Mutating a minibinder against an anti-sigma factor antagonist

The target is an anti-sigma factor antagonist from Acidobacteriota.

Target sequence: MELEIKKERIEKVTVLKIKGAINAHTVNEFEKTLEQCVENREYYLLIDCKELDYISSAGLGALMGVIEKIKSNNGDIKLCNTSNSVYRVFDILGFTELFEIFNSLEEGLKAFKKNG

Starting binder sequence: MPSPNALSPEEQRRYARKMIRFFKSQGISEEKGADFLRRFLFYDGAEGAEEVLEEAIRLLRRAFA

Predicted structure:
Amino acid sequence: MELEIKKERIEKVTVLKIKGAINAHTVNEFEKTLEQCVENREYYLLIDCKELDYISSAGLGALMGVIEKIKSNNGDIKLCNTSNSVYRVFDILGFTELFEIFNSLEEGLKAFKKNG
Amino acid sequence: MPSPNALSPEEQRRYARKMIRFFKSQGISEEKGADFLRRFLFYDGAEGAEEVLEEAIRLLRRAFA
């Protein structure tokens, strides 16, 4: 399985468009991208899952790896455009209790304006 | 799921520690934190997840002490 990540800045929000699969084999790539955002002081992250075909617990682990530092810098990680199958992974792992998941990129961007 | 989807015990421990730090920083209760750890560690069916969970629960309790 392959993983592609495209990064786009929209005002203060960094949008990470994920294509492919996040699993134990590809998660290091995802982690490095998240860490680079933190290093660049990009603390408002919106993960666009429109082309995300599969995610395992490794993907949750990667998000948990950076979320504390992002929150300590008054930022957040939000997600959008999850498929039904991907959403169920987040739900089973309790991710829906920890992160906000939106139905569209626009709703995710609006949520960052609402919170701050 | 195929073997590439499962975390090694060392990766499981690494992420569990990060999760515990996050739970403490956000005021997530010890009980709720334990539930998250269980879901995370057992989701992929990784061998040895029970031992990692026991270790993680001890670390969680120590962090909230």

All structures and effects on binding described here are computed predictions, presumably reasonable guesses, and none is a measured result.

Round 1 mutates the binder with Y15->E and I28->M, and binding is predicted to weaken relative to the starting design. Y15, in helix 1, hydrogen-bonds to target E31 and rests against target G61, while loop residue I28 only grazes target L98. The mutant cannot be placed reliably. A plausible cause is that glutamate removes the ring and puts a negative charge beside target E31.

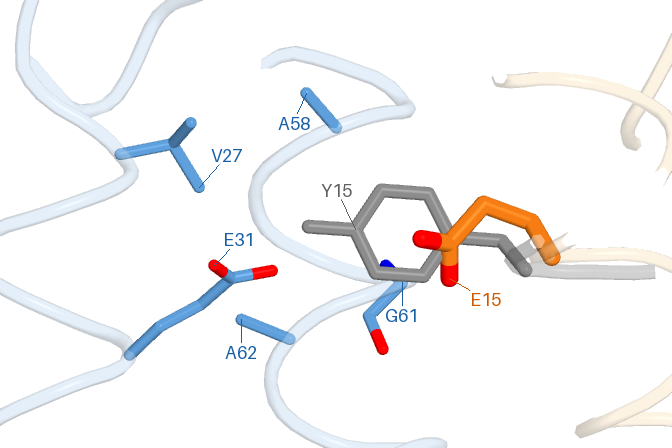
Y15->E near target E31 and G61, with the old side chain in gray, the new one in orange and target residues in blue. The close-ups each come from a single predicted structure, whose polar contacts are dashed; only those that persist from model to model count as bonds in the text.

Round 2 looks at L7->M with M19->I, a pair that hardly moves predicted binding. Binder position 7 still meets target A58, and position 19 still meets target M64, as suits exchanges between hydrophobic side chains. Binder F36 gains contact with target F95, while binder K32 loses its salt bridge to target E97. The starting design remains the running best.

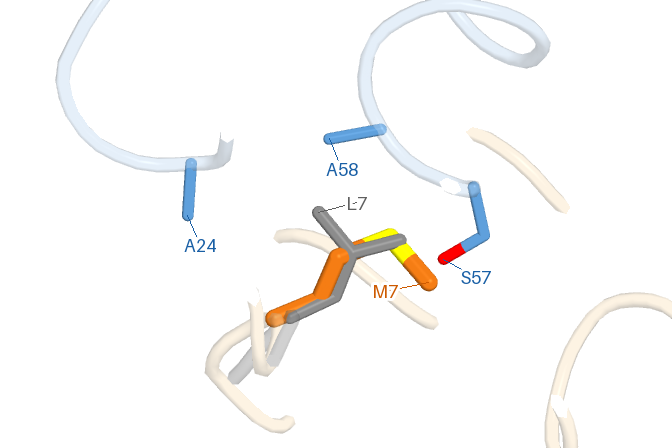
L7->M beside target A24, S57 and A58.

Following N5->L, Y15->E and K18->R in round 3, the complex shows greatly impaired predicted binding. Originally, binder N5 hydrogen-bonds to target Y54 and binder K18 lies against target G65. No dependable complex emerges for the mutant. Leucine cannot form a side-chain hydrogen bond, and Y15->E is again a suspect, but their effects cannot be separated.

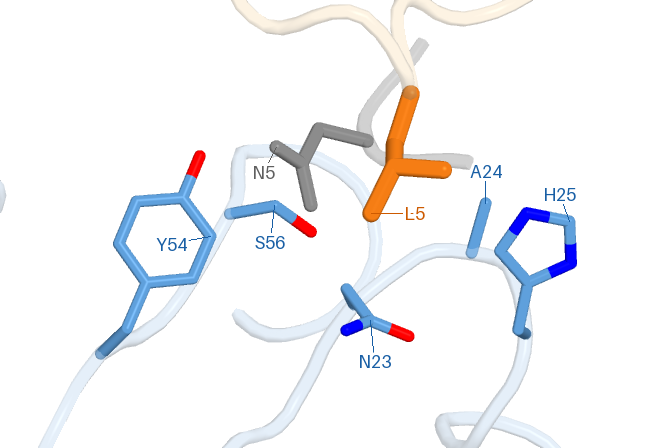
N5->L among target N23, H25, Y54 and S56.

In round 4, L7->M with E11->Q is expected to make a tighter binder. M7 keeps the contact with target A58, Q11 brushes target A24 and V27 where E11 had no lasting partner, and binder Y43 gains contact with target S57. Since L7->M also appeared in a neutral pair, removing the charge at position 11 may be what helps, although it is never tested alone. Both mutations enter the running best.

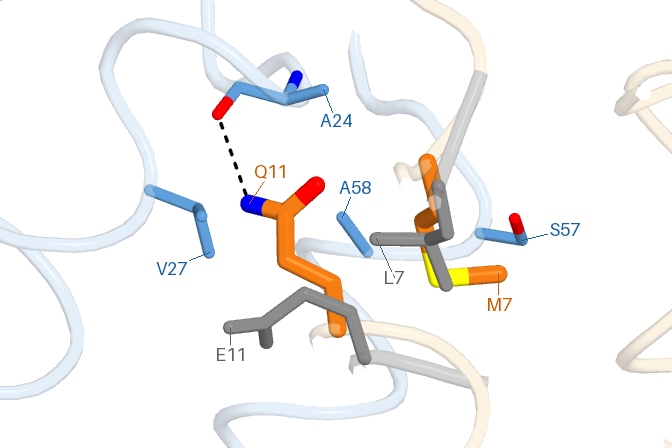
L7->M and E11->Q with target A24, V27, S57 and A58.

Introduced in round 5, R39->V and D44->H are a large predicted setback. In the running best, R39 in helix 2 leans on target L93, and loop residue D44 hydrogen-bonds to both the backbone and side chain of target S57. The mutant's placement is uncertain, but histidine probably cannot reproduce that carboxylate grip.

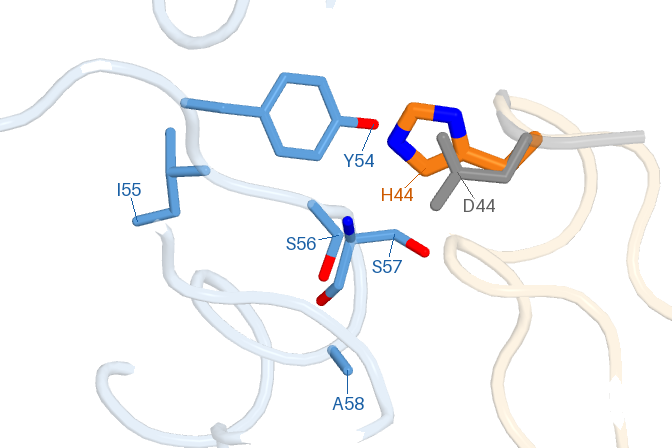
D44->H beside target Y54, S56 and S57.

Round 6's variant, N5->H with Q26->E, is predicted to be less able to bind. H5 keeps contact with target N23 and adds target H25, but the backbone hydrogen bond to target A24 disappears, which may explain the decline. Binder position 26 only skims target K71 either way, so the new charge earns no salt bridge.

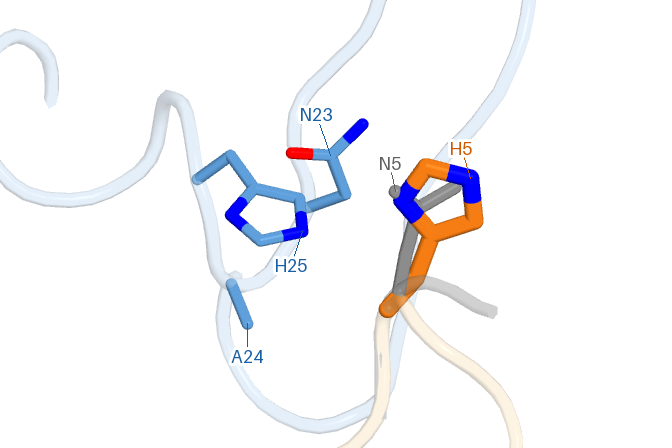
N5->H with target N23, A24 and H25.

For F22->Q, F23->M and F40->A in round 7, the prediction is much weaker binding. Binder F22 covers target M64, I67, E68 and L98, binder F40 lies over target S57 and G61, and binder F23 has no persistent target contact. The mutant finds no convincing position, plausibly because so much hydrophobic surface is removed at once.

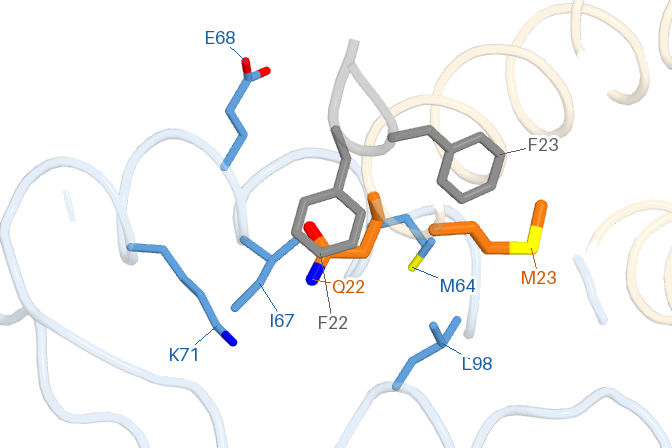
F22->Q and F23->M near target M64, I67, E68 and L98.

Round 8 examines Q11->G with F23->Y, which sharply impairs predicted binding and leaves the complex ill-defined. The old contacts explain little, since Q11 touches the target lightly and F23 has no stable hold on it. Glycine may destabilize helix 1, or the added hydroxyl may disturb the binder's own packing.

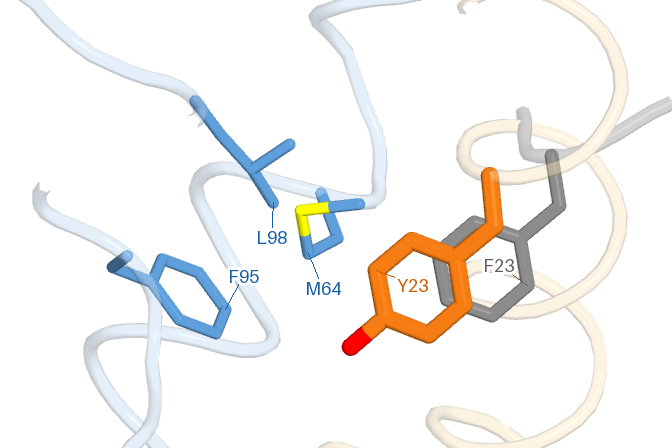
F23->Y with target M64, F95 and L98.

Following F40->L in round 9, the modelled complex shows improved binding. L40, in helix 2, retains the contacts with target S57 and G61 and also reaches target L60. The branched side chain seems to fit this stretch of target helix better than a flat ring, even though binder N5 and M19 lose touch with target N23 and F95, respectively. L40 is carried forward.

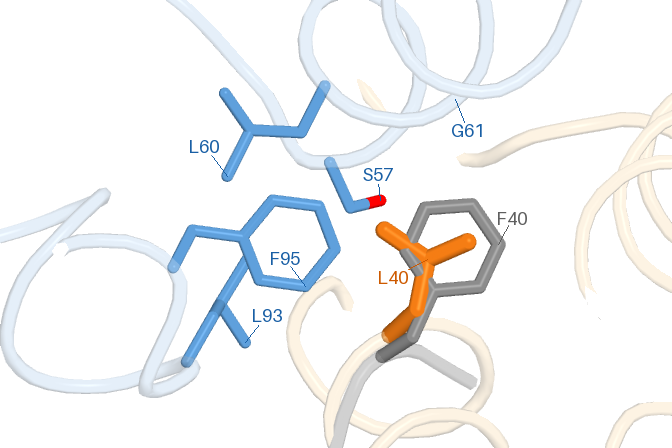
F40->L against target S57, L60 and G61.

In round 10, Y15->D, K32->Q and Y43->F are expected to make a far looser binder. Beforehand, Y15 spans target E31, A58, G61 and A62, K32 pairs with target E97, and Y43 meets target S57, V89, I92 and L93. The new contacts cannot be trusted. Another acid facing target E31 is a likely liability, as is giving up the lysine's charge.

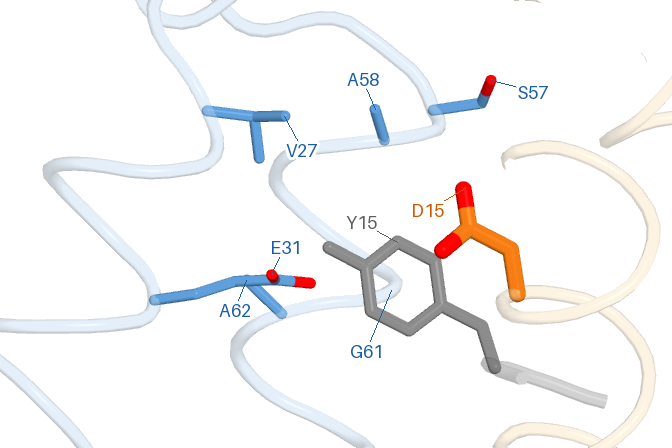
Y15->D near target E31, A58, G61 and A62.

Introduced in round 11, R21->H and D44->W are a severe setback for computed binding, with no reliable bound arrangement. Binder R21 makes only glancing contact with target E68, so suspicion falls on the bulky tryptophan, which cannot accept the hydrogen bonds that aspartate takes from target S57.

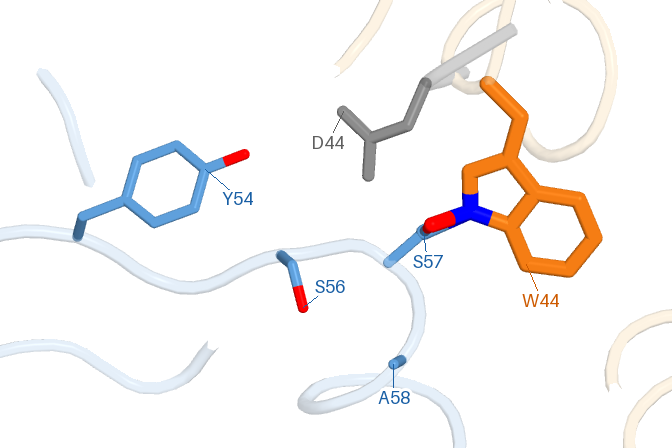
D44->W beside target Y54, S56 and S57.

The Y15->N and Q26->W variant of round 12 is predicted to be much less able to bind. N15 reaches only target G61, and binder R14 loses its salt bridge to target E31. W26 settles against target E68 and K71, and binder K18 picks up target E31, but these gains apparently cannot replace the tyrosine's broad coverage.

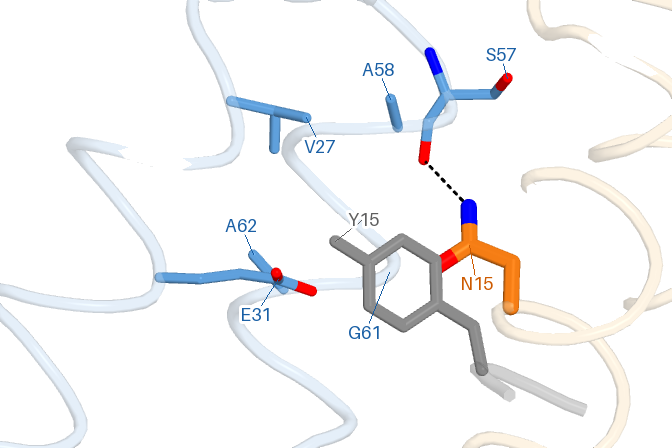
Y15->N with target E31, A58, G61 and A62.

For Y15->W alone in round 13, the computed call is greatly weakened binding. The hydrogen-bonded tyrosine gives way to a larger ring, and the binder no longer has a credible placement. Aromatic character is evidently not enough: the site seems to need tyrosine's size and a hydroxyl directed at target E31.

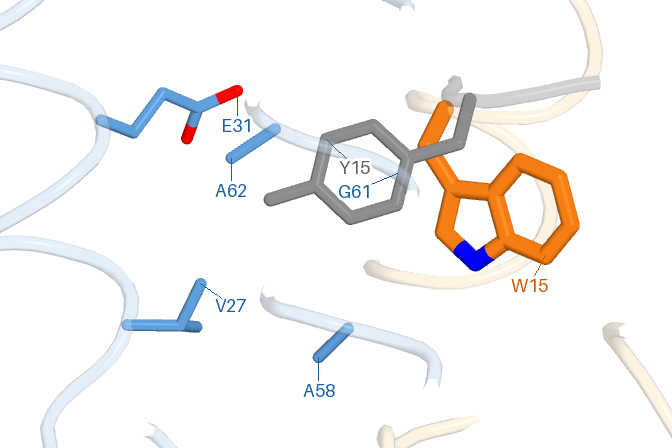
Y15->W among target V27, E31, A58 and G61.

Round 14 looks at F36->Y with R39->I, which strongly impairs predicted binding. Y36 keeps contact with target G94, F95 and L98 and adds hydrogen bonds to target E97 and the G94 backbone. I39 still meets target L93, though binder Y43 loses target I92. These contacts do not account for so large a drop.

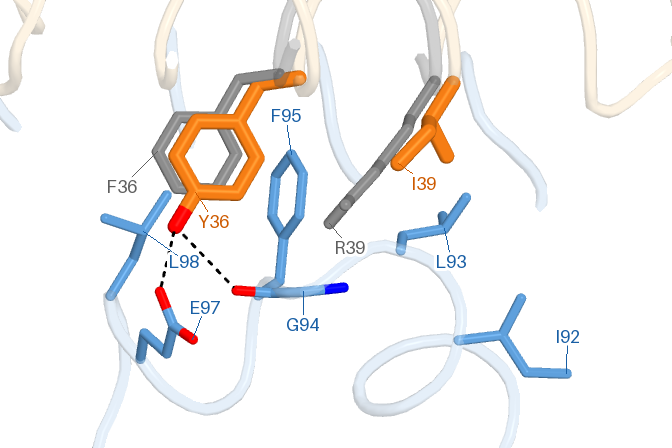
F36->Y and R39->I with target L93, G94, F95 and E97.

Following M7->I and D44->E in round 15, the complex shows far poorer predicted binding. I7 adds target A24 to its contacts, and E44 keeps the bonds to target S57 while reaching target Y54 and S56. However, binder Y15 loses its hydrogen bond to target E31, and binder L40 leaves target L60. The longer acid may nudge the binder out of register.

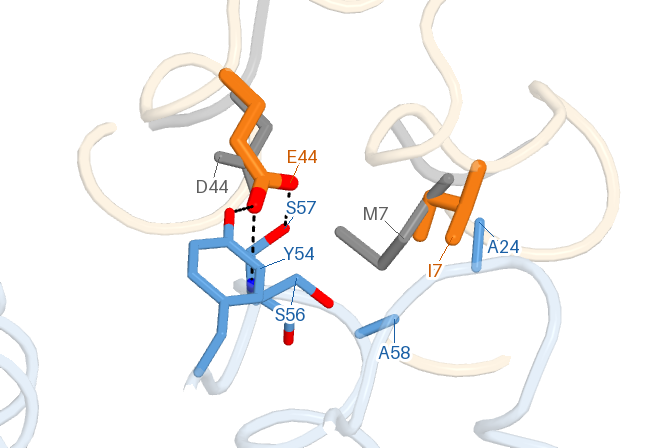
D44->E and M7->I near target A24, Y54, S57 and A58.

In round 16, M7->A with F22->M is expected to loosen binding greatly. A7 still touches target A58 and adds a backbone hydrogen bond to target S57. M22 holds target M64 and E68 but loses target I67 and L98, suggesting that a slender chain cannot fill this largely hydrophobic patch as the ring does.

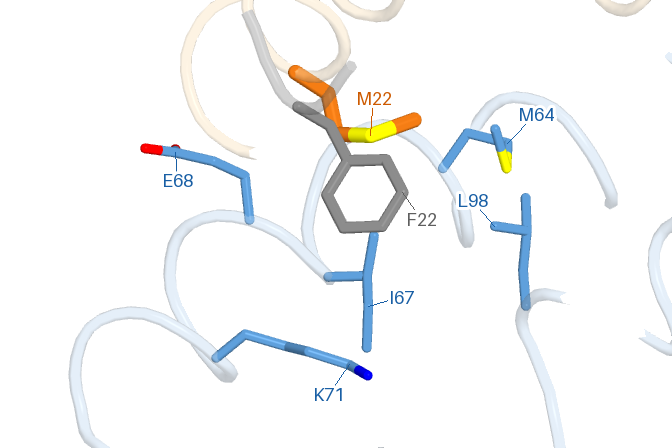
F22->M facing target M64, I67, E68 and L98.

Introduced in round 17, K18->Y, Y43->F and I57->V are a predicted improvement. Where K18 met only target G65, Y18 also lies against target M64 and hydrogen-bonds to target E31. F43 keeps the same partners without a hydroxyl, and binder position 57, in helix 3, has no regular target contact. Binder Q11 also gains a hydrogen bond to the backbone of target A24. Y18 is a plausible contributor, but no mutation is isolated, and all three join the running best.

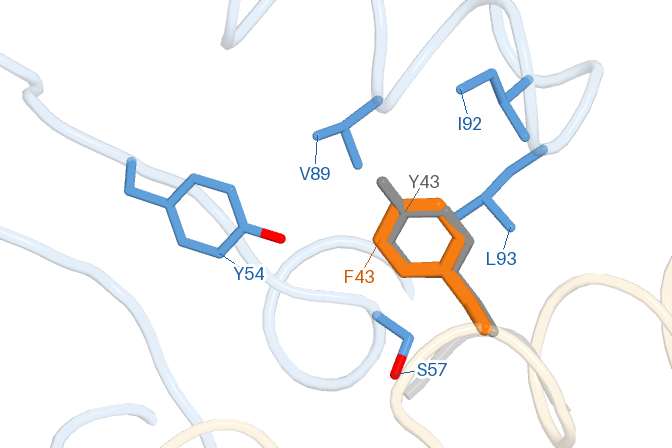
Y43->F with target S57, V89, I92 and L93.

Round 18's variant, S3->N with L59->A, is predicted to be better able to bind. Binder position 3 gives up a faint contact with target H25, and position 59 engages the target neither before nor after. The contacts leave the gain unexplained, and both mutations are kept.

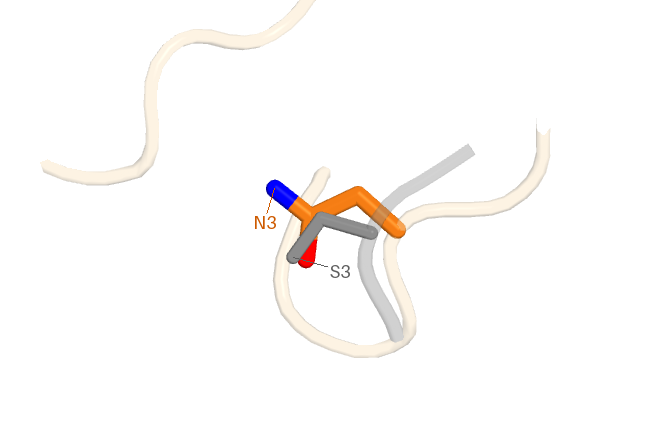
S3->N, with no target residue close enough to draw.

For M1->N and F64->L in round 19, the prediction is improved binding, and both are retained. Neither binder position has a lasting target contact in either form. The hydrogen bond from binder Y18 to target E31, which seems to come and go, reappears, so any effect is presumably indirect.

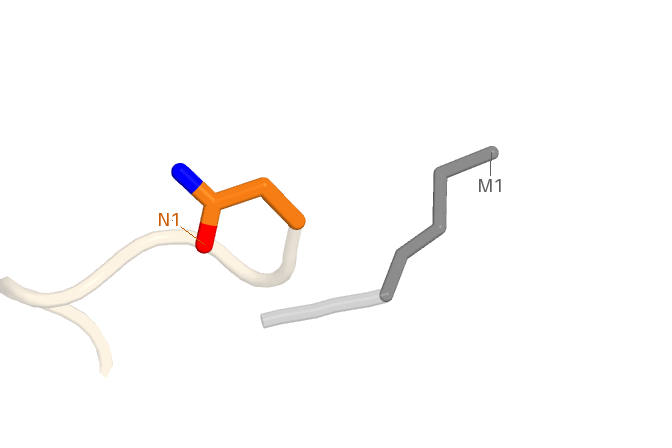
M1->N, with the old binder laid onto the new pose and no target residue close enough to draw.

The round 19 design is the best overall, with predicted binding far better than at the start. It carries M1->N, S3->N, L7->M, E11->Q, K18->Y, F40->L, Y43->F, I57->V, L59->A and F64->L.

Final binder sequence: NPNPNAMSPEQQRRYARYMIRFFKSQGISEEKGADFLRRLLFFDGAEGAEEVLEEAVRALRRALA

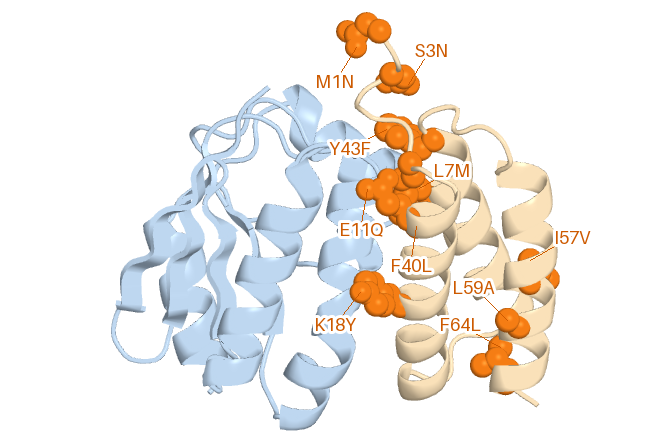
The whole final complex, with the target in pale blue, the binder in pale orange and side chains that differ from the start as orange spheres.

The predictions favor a binder whose first two helices present well-fitted hydrophobic side chains, bordered by polar anchors. In helix 1, they favor tyrosine at 15 most clearly, joined around target E31 by binder R14 and Y18, along with neutral glutamine at 11 and phenylalanine at 22 over target M64 and I67. In helix 2, they favor leucine at 40, with phenylalanines at 36 and 43 against the target's hydrophobic surface from V89 to L98. Binder K32 pairs with target E97, binder R39 lies along target L93, and a short aspartate at 44 holds target S57.

The predictions disfavor acidic, smaller or bulkier residues at binder position 15. Designs that replace binder D44, F23 or R39, or remove the ring at 22, also fare badly, although those mutations always come in company. Extra hydrogen bonds alone do not ensure better predicted binding, so the safer changes appear to be those that leave these anchors in place.